# Designing a nanobody against an archaeal cupin protein

The target is a cupin type-2 domain-containing protein from unclassified Candidatus Bathyarchaeota.

Target sequence: MEIIEYLDQPKFEFVSDVLGRVLINGKNMTFFIVEIPFGKNVPLHSHPHEQMGICLAGEAEFSNGIEKKIVRKGMVYRFEPNEKHEVRTINTDSSIFLDVFSPPRSEYIAMQKRFESVNH

Starting nanobody, numbered sequentially along its chain: QVQLVESGGGLVQVGGSLRLSCVVSGSDFEGYLVGWYRQAPGKRREMVADINPFGITYYAGSVKGRFTISRDNAKKTSYLQMNNVKPEDTGVYYCRLGQGKSYWGQGTQVTVSS

Predicted starting complex, target first:
């Protein structure tokens, strides 16, 4: 059993002005927190991992390059493997998302270990 | 202290190629996000490309498929390979290092001519 406080996990900048926290890396999935300040975005990108998530705070415009939708606190979303997506915070000082990837993102495991060794 | 020095700017014909370099000193470099921004006259400075410590890249939509960001941690250098350039790519290109705060270079001018 693994239990953590997400606010205790180290933040790092993984895209300009966008902060991430690696939470838990399991056998089949990775939990990751993203914080996007007002007017900032995670640019349109894709990855082979299926991604599901929930907006924990704030409001953002989600786009897959074809359509755009507003996602607010409490809304849940899914991106298919290799589906393009972009997220931009609007109307709020920041937005916060819990993202879950399957299979696990090995680069986030390495990032968490690196940050832990620097801060010991 | 952290210093960033861009180079490789200049005049390039539409459809041509150019490679920008950013040398970073005073930093571990390899542990931090490095990126390229650009600013055209009368416009805001905009993100062009980012590359994180593990080589994951992000691109502005306007340059995706044409520009490639890379990094050489041994040389503490980031590169921006600009291919198939367009008139709208004209501007001053800035290197950014995200190490607690933003550190910026002085910029290098890129001018795309027909």
């Amino acid at each position: 059993m693994e239990i953590i406080e997400y606010l205790d996990q180290p933040k790092f900048e993984f895209v300009s002005d966008v902060l991430g926290r690696v939470l838990i890396n399991g056998k089949n999935m990775t939990f990751f927190i993203v914080e996007i300040p007002f007017g900032k975005n995670v640019p349109l990108h894709s990855h082979p991992h299926e991604q599901m998530g929930i907006c924990l705070a704030g409001e953002a415009e989600f786009s897959n390059g074809i359509e755009k939708k507003i996602v607010r606190k409490g809304m849940v979303y899914r991106f298919e493997p290799n589906e393009k997506h972009e997220v931009r915070t609007i109307n709020t000082d920041s937005s916060i998302f819990l993202d879950v990837f399957s299979p696990p993102r090995s680069e986030y495991i390495a990032m968490q270990k690196r940050f832990e060794s620097v801060n010991h | 202290q952290v210093q960033l020095v861009e180079s490789g700017g200049g005049l390039v014909q539409v459809g041509g190629s150019l490679r920008l370099s950013c040398v970073v000193s005073g930093s571990d470099f390899e542990g931090y996000l490095v990126g390229w921004y650009r600013q055209a006259p009368g416009k805001r400075r905009e993100m062009v490309a980012d590359i994180n410590p593990f080589g994951i890249t992000y691109y502005a939509g306007s340059v995706k498929g044409r520009f490639t960001i890379s990094r050489d941690n041994a040389k503490k250098t980031s590169y921006l390979q600009m291919n198939n350039v367009k008139p709208e790519d004209t501007g001053v290109y800035y290197c950014r290092l995200g190490q607690g705060k933003s550190y910026w270079g002085q910029g290098t001018q890129v001018t795309v001519s027909s």

Every structure and outcome here is predicted by computation, and none is measured.

## The CDR loops and the target's helical patch

Q: What happens when the binder takes G31I in CDR1 and F54V in CDR2?

A: The pair is superior by the score and becomes the current lead. The starting design has no reliable pose, whereas binder Ile31 now rests against target Met111, Arg114 and Phe115, and binder Val54 against target Phe14, Arg105, Glu107 and Tyr108. Branched hydrocarbon side chains plausibly suit this partly greasy surface, though this step cannot divide the credit.

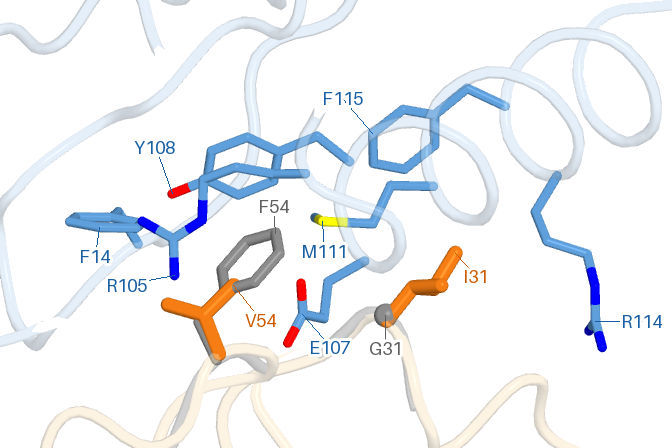
G31I and F54V near target Phe14, Tyr108, Met111 and Phe115, with the old binder laid onto the new pose, old side chains gray, new ones orange and target residues blue. Here and below, any dashes link polar atoms that lie close in one sampled model; the text follows the consensus of the predictions, so the two can differ.

Q: How does Q99R in CDR3 fare?

A: The calculation strongly favors it, and it becomes the current lead. Binder Gln99 has no consistent contact, but Arg99 hydrogen-bonds to the backbone of target Lys11 and, through its own backbone, to target Glu13. Arginine's reach and hydrogen-bond donors may explain the gain, although the whole pose moves too. Binder Glu30 and Tyr37 gain hydrogen bonds to target Arg114 and Ser16, respectively, and binder Pro53 meets target Phe12. Binder Asp28 gives up its salt bridge to target Arg114, and binder Asn52 leaves target Val15.

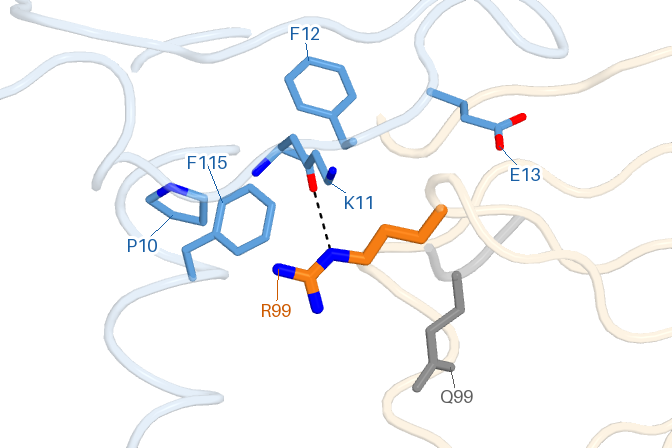
Q99R near target Lys11, Phe12 and Glu13, with the old binder laid onto the new pose.

Q: What does V54S, a small polar replacement in CDR2, do?

A: The score is essentially unchanged, so the current lead keeps valine. Binder Val54 lies against target Glu107 and Met111, while Ser54 lies against Glu107 and Tyr108, and binder Glu30 loses its backbone bond to target Arg114. This position apparently does not require a hydrophobic side chain.

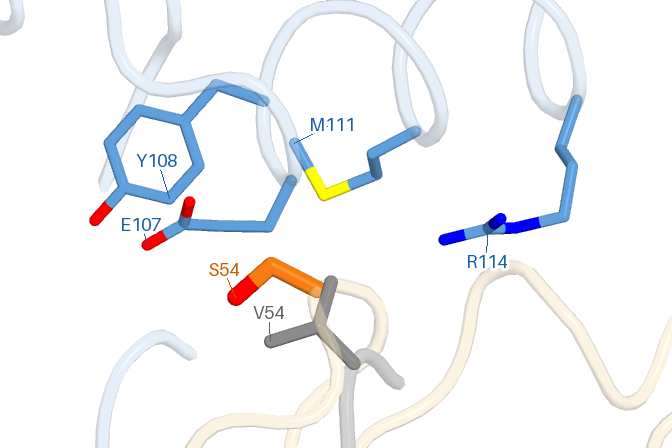
V54S beside target Glu107, Tyr108 and Met111.

Q: And if I31G restores the original CDR1 glycine?

A: The result is inferior by the score, and isoleucine stays. Binder Ile31 covers target Met111, Arg114, Phe115 and Val118, whereas glycine only grazes target Phe12. A new contact between binder Val54 and target Tyr108 does not compensate. This step isolates position 31 and suggests that covering the helix with a nonpolar side chain is useful in itself.

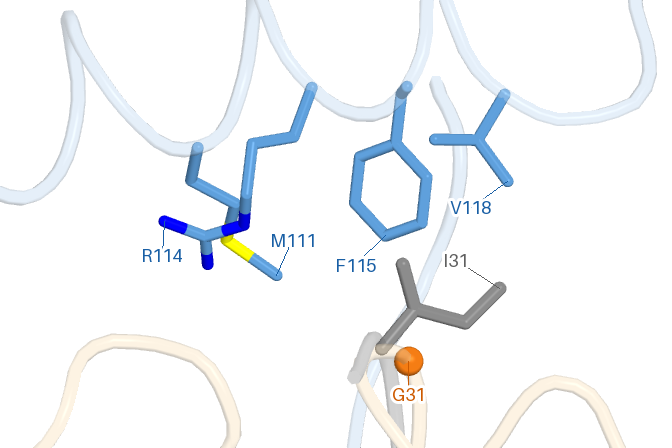
I31G facing target Met111, Arg114, Phe115 and Val118.

## Around target residues 13 to 17

Q: What follows from R96N in CDR3?

A: It is heavily disfavored by the calculation and is dropped. Binder Arg96 forms salt bridges with target Glu13 and Asp17 and a hydrogen bond with target Ser16. With asparagine, the binder has no dependable pose. The likely reason is that a short, neutral amide can neither span these residues nor balance their negative charge.

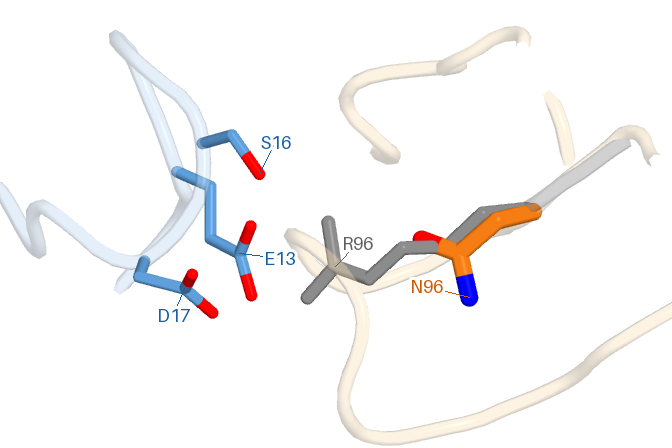
R96N near target Glu13, Ser16 and Asp17, with the variant laid onto the earlier pose.

Q: How do N52H and Y58N, both in CDR2, compare with the current lead?

A: They are far inferior by the score, and neither is kept. Binder Asn52 touches target Phe14 and hydrogen-bonds to its backbone, while binder Tyr58 leans on target Val15 and Pro43. The variant cannot be placed with confidence. Histidine may crowd the strand, or asparagine may suit the nonpolar spot poorly, but the two effects cannot be separated.

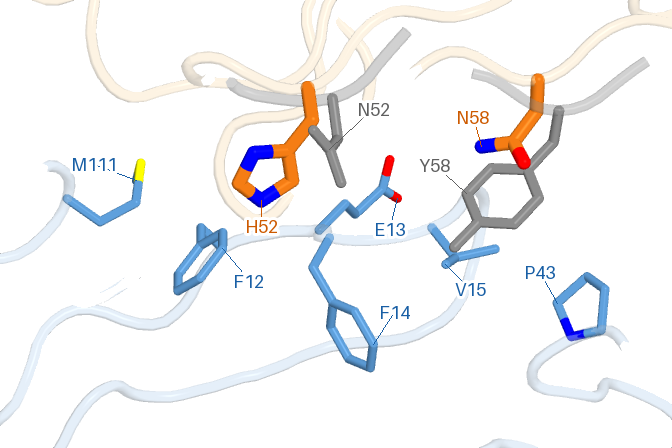
N52H and Y58N near target Phe14, Val15 and Pro43.

Q: Suppose I31Y and R96H put rings into CDR1 and CDR3?

A: The calculation strongly disfavors the pair, and the current lead stands. No reliable pose remains to replace binder Ile31's contacts with the target helix or binder Arg96's salt bridges. Histidine is shorter than arginine and mostly uncharged at neutral pH, so it may share asparagine's shortcomings at position 96. That leaves tyrosine's own effect unknown.

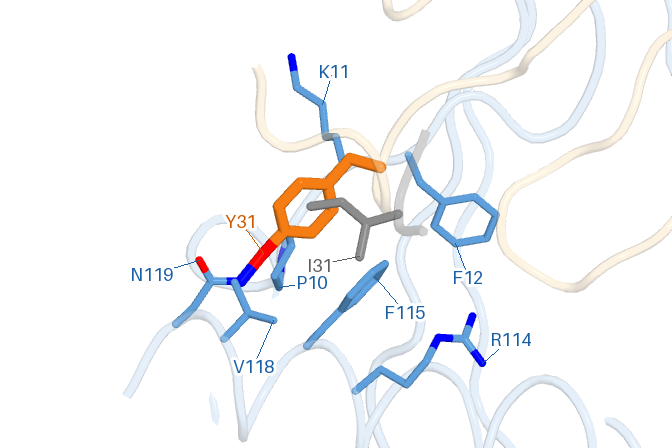
I31Y near target Phe12, Arg114, Phe115 and Val118.

Q: What comes of D50Q with N52V in CDR2?

A: By the score this variant is much inferior, and it is set aside. Binder Asp50 and Asn52 hydrogen-bond to the backbone of target Ser16 and Phe14, respectively, and after the replacements the pose is uncertain. Glutamine's extra length could misplace a bonding group, and branched valine could fit awkwardly against the strand. Either might be responsible.

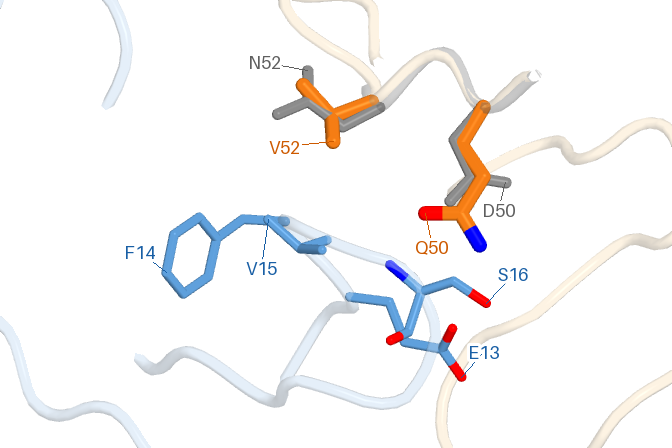
D50Q and N52V near target Phe14 and Ser16, with the variant laid onto the earlier pose.

Q: What is the effect of adding a side chain to CDR3 with G98L?

A: The replacement is strongly disfavored by the calculation, so glycine remains. Binder Gly98 only brushes target Glu13, while leucine presses on Glu13 and Ser16. Binder Asp28 and Glu30 gain salt bridges to target Arg114, but the backbone bonds from binder Glu30 and Pro53 to that arginine vanish, as does the bond from binder Tyr37 to target Ser16. Nonpolar bulk in this polar spot probably nudges the binder out of position.

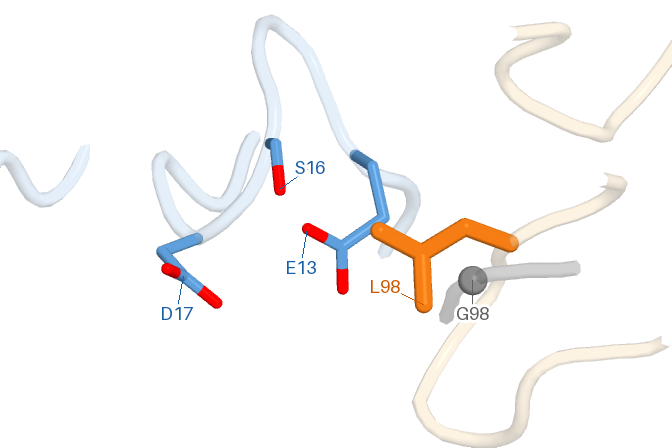
G98L beside target Glu13, Ser16 and Asp17.

Q: Where do L33Y in CDR1 and Y58W in CDR2 leave the design?

A: They leave it far inferior by the score and are not carried forward. Binder Leu33 sits on target Glu13, Val15 and Ser16, and binder Tyr58 on target Val15 and Pro43. With both enlarged, no trustworthy pose emerges. Crowding around Val15 is a reasonable guess, though neither replacement is tested alone.

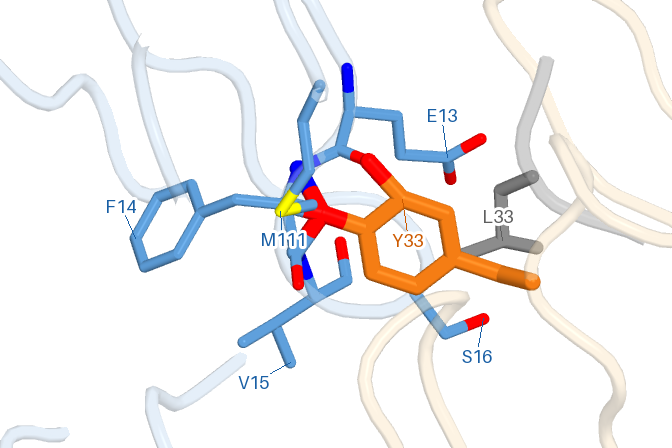
L33Y near target Glu13, Val15 and Ser16.

## CDR2 and its neighbors

Q: What does N52P bring to CDR2?

A: The calculation favors it, and it joins the current lead. Binder Pro52 keeps asparagine's contact with target Phe14 but gives up the hydrogen bond to its backbone, while binder Val54 gains contacts with target Phe12 and Tyr108. That bond is evidently dispensable, so its loss is a poor explanation for the histidine and valine variants. Proline, next to binder Pro53, may hold the loop in a shape that fits.

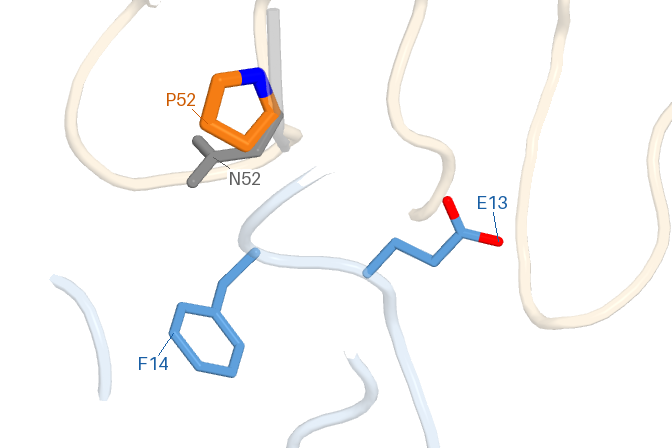
N52P beside target Glu13 and Phe14.

Q: How does the design respond to E30M in CDR1 with Y58V in CDR2?

A: The score stays about level, and the current lead is retained. Like glutamate, binder Met30 touches target Arg114 and bonds to it through the backbone, which needs no particular side chain. Binder Val58 loses tyrosine's contact with target Val15 and scarcely reaches Pro43, but binder Ile56 now meets target Val15 and His45, perhaps compensating.

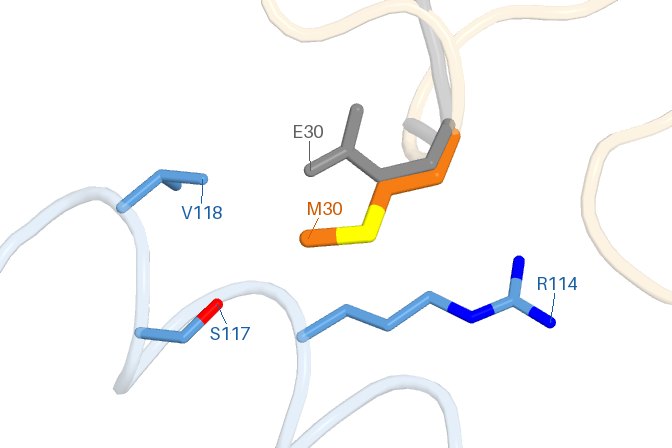
E30M near target Arg114, Ser117 and Val118.

Q: What about P53F, in the middle of CDR2?

A: It is far inferior by the score, and proline stays. Binder Pro53 nestles against target Phe12 and Met111, with a backbone hydrogen bond to target Arg114. Phenylalanine keeps only the Met111 contact. Binder Glu30 trades its backbone bond to Arg114 for a salt bridge, binder Ile31 leaves Met111, and binder Val54 leaves Phe12. Although binder Ile56 gains a backbone bond to target Phe14 and contact with Val15, the large ring seems to upset a fit that compact proline supports.

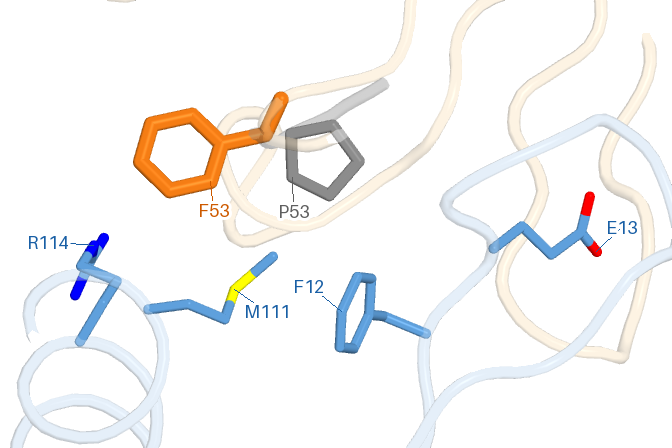
P53F among target Phe12, Met111 and Arg114.

Q: How does the CDR2 replacement I56N turn out?

A: The calculation has no real preference, so isoleucine remains. Binder Ile56 only skims target His45 and Ser46, and asparagine only skims His45. With so little contact, polarity probably matters little here.

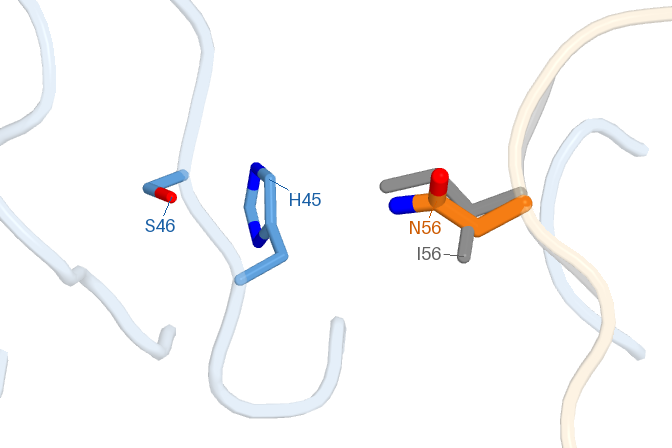
I56N near target His45 and Ser46.

## Across the strand and helix

Q: What results from L33S in CDR1 with G100E in CDR3?

A: The pair is strongly disfavored by the calculation and is discarded. In the current lead, binder Leu33 covers target Glu13, Val15 and Ser16, and the backbone of binder Gly100 bonds to Glu13. The variant has no convincing pose. Serine may cover too little of the strand, or the new glutamate may repel target Glu13.

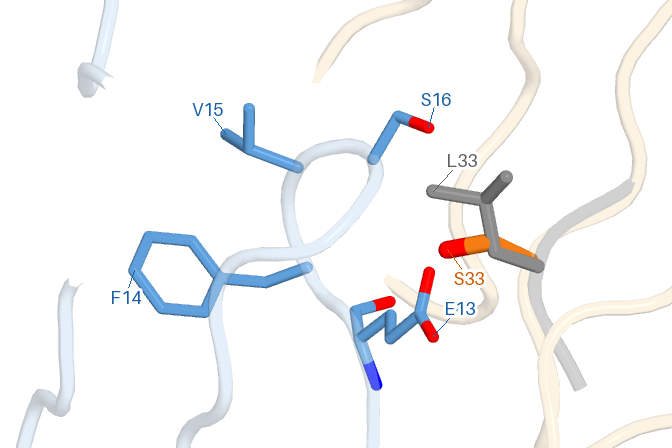
L33S near target Glu13, Val15 and Ser16, with the variant laid onto the earlier pose.

Q: What if V54F and Y58F place phenylalanines in CDR2?

A: The design is much inferior by the score, and the current lead holds. Binder Phe54 keeps valine's contacts with target Phe12, Glu107, Tyr108 and Met111 and adds Phe14. Binder Phe58, like tyrosine, touches target Val15 and Pro43. These contacts do not explain the drop. The unplaced starting design also has Phe54, which casts suspicion on that ring without isolating it.

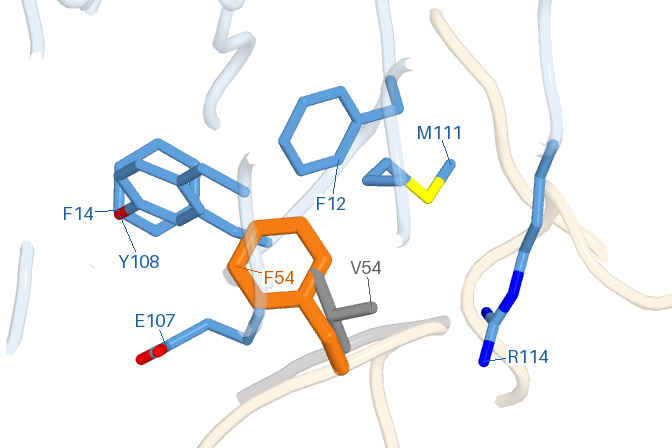
V54F among target Phe12, Phe14, Glu107, Tyr108 and Met111.

Q: How do I31L in CDR1 and P52G in CDR2 perform together?

A: The calculation disfavors them by a wide margin, and neither is adopted. Binder Leu31 keeps isoleucine's contacts with target Met111 and Phe115 and adds Arg114, but binder Gly52 hardly reaches target Glu13 and Phe14, where proline rests firmly on Phe14. Binder Val54 moves from target Phe12 to Phe14. Binder Asp28 and Glu30 gain salt bridges to target Arg114, while Glu30 and Pro53 lose their backbone bonds to it. A looser CDR2 is a plausible cause, though leucine may contribute.

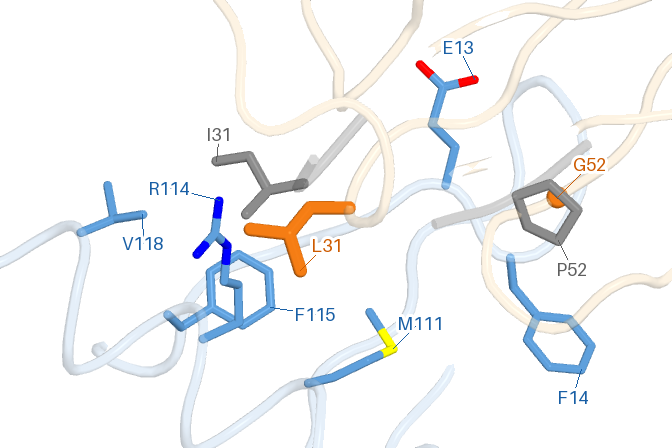
I31L and P52G near target Phe14, Met111, Arg114 and Phe115.

## What this target wants from a binder

The best design overall carries G31I, N52P, F54V and Q99R. It is far superior to the start by the score, with a confidently predicted interface.

Final sequence: QVQLVESGGGLVQVGGSLRLSCVVSGSDFEIYLVGWYRQAPGKRREMVADIPPVGITYYAGSVKGRFTISRDNAKKTSYLQMNNVKPEDTGVYYCRLGRGKSYWGQGTQVTVSS

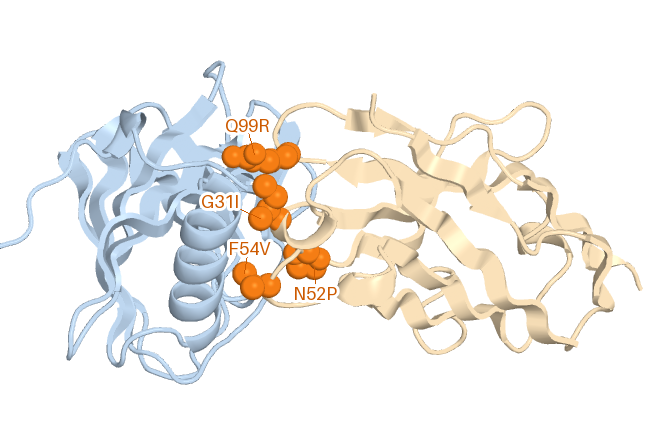
The final complex, with the target pale blue, the binder pale orange and side chains that differ from the start as orange spheres.

Along the target's Lys11 to Asp17 stretch, the predictions favor long, positive side chains in CDR3: binder Arg96 for the acidic Glu13 and Asp17, and binder Arg99 for the Lys11 backbone. They also favor leaving binder Gly98 small. Binder Leu33, Tyr37, Asp50 and Gly100 seem worth keeping, though none is tested alone.

Against target Phe12, Phe14 and the Glu107 to Phe115 helix, the predictions favor compact nonpolar residues: isoleucine at binder position 31 and prolines at 52 and 53. Position 54 accepts valine or serine. Position 56 tolerates a polar replacement, and Met30 with Val58 is tolerated as a pair.

The calculations argue against bulk at binder positions 53 and 98, against a short, neutral residue at 96 and, less certainly, against large rings at 33 and 54. Extra salt bridges to target Arg114 do not rescue variants that lose the backbone hydrogen bonds to it, so added contacts alone are a poor guide to predicted binding.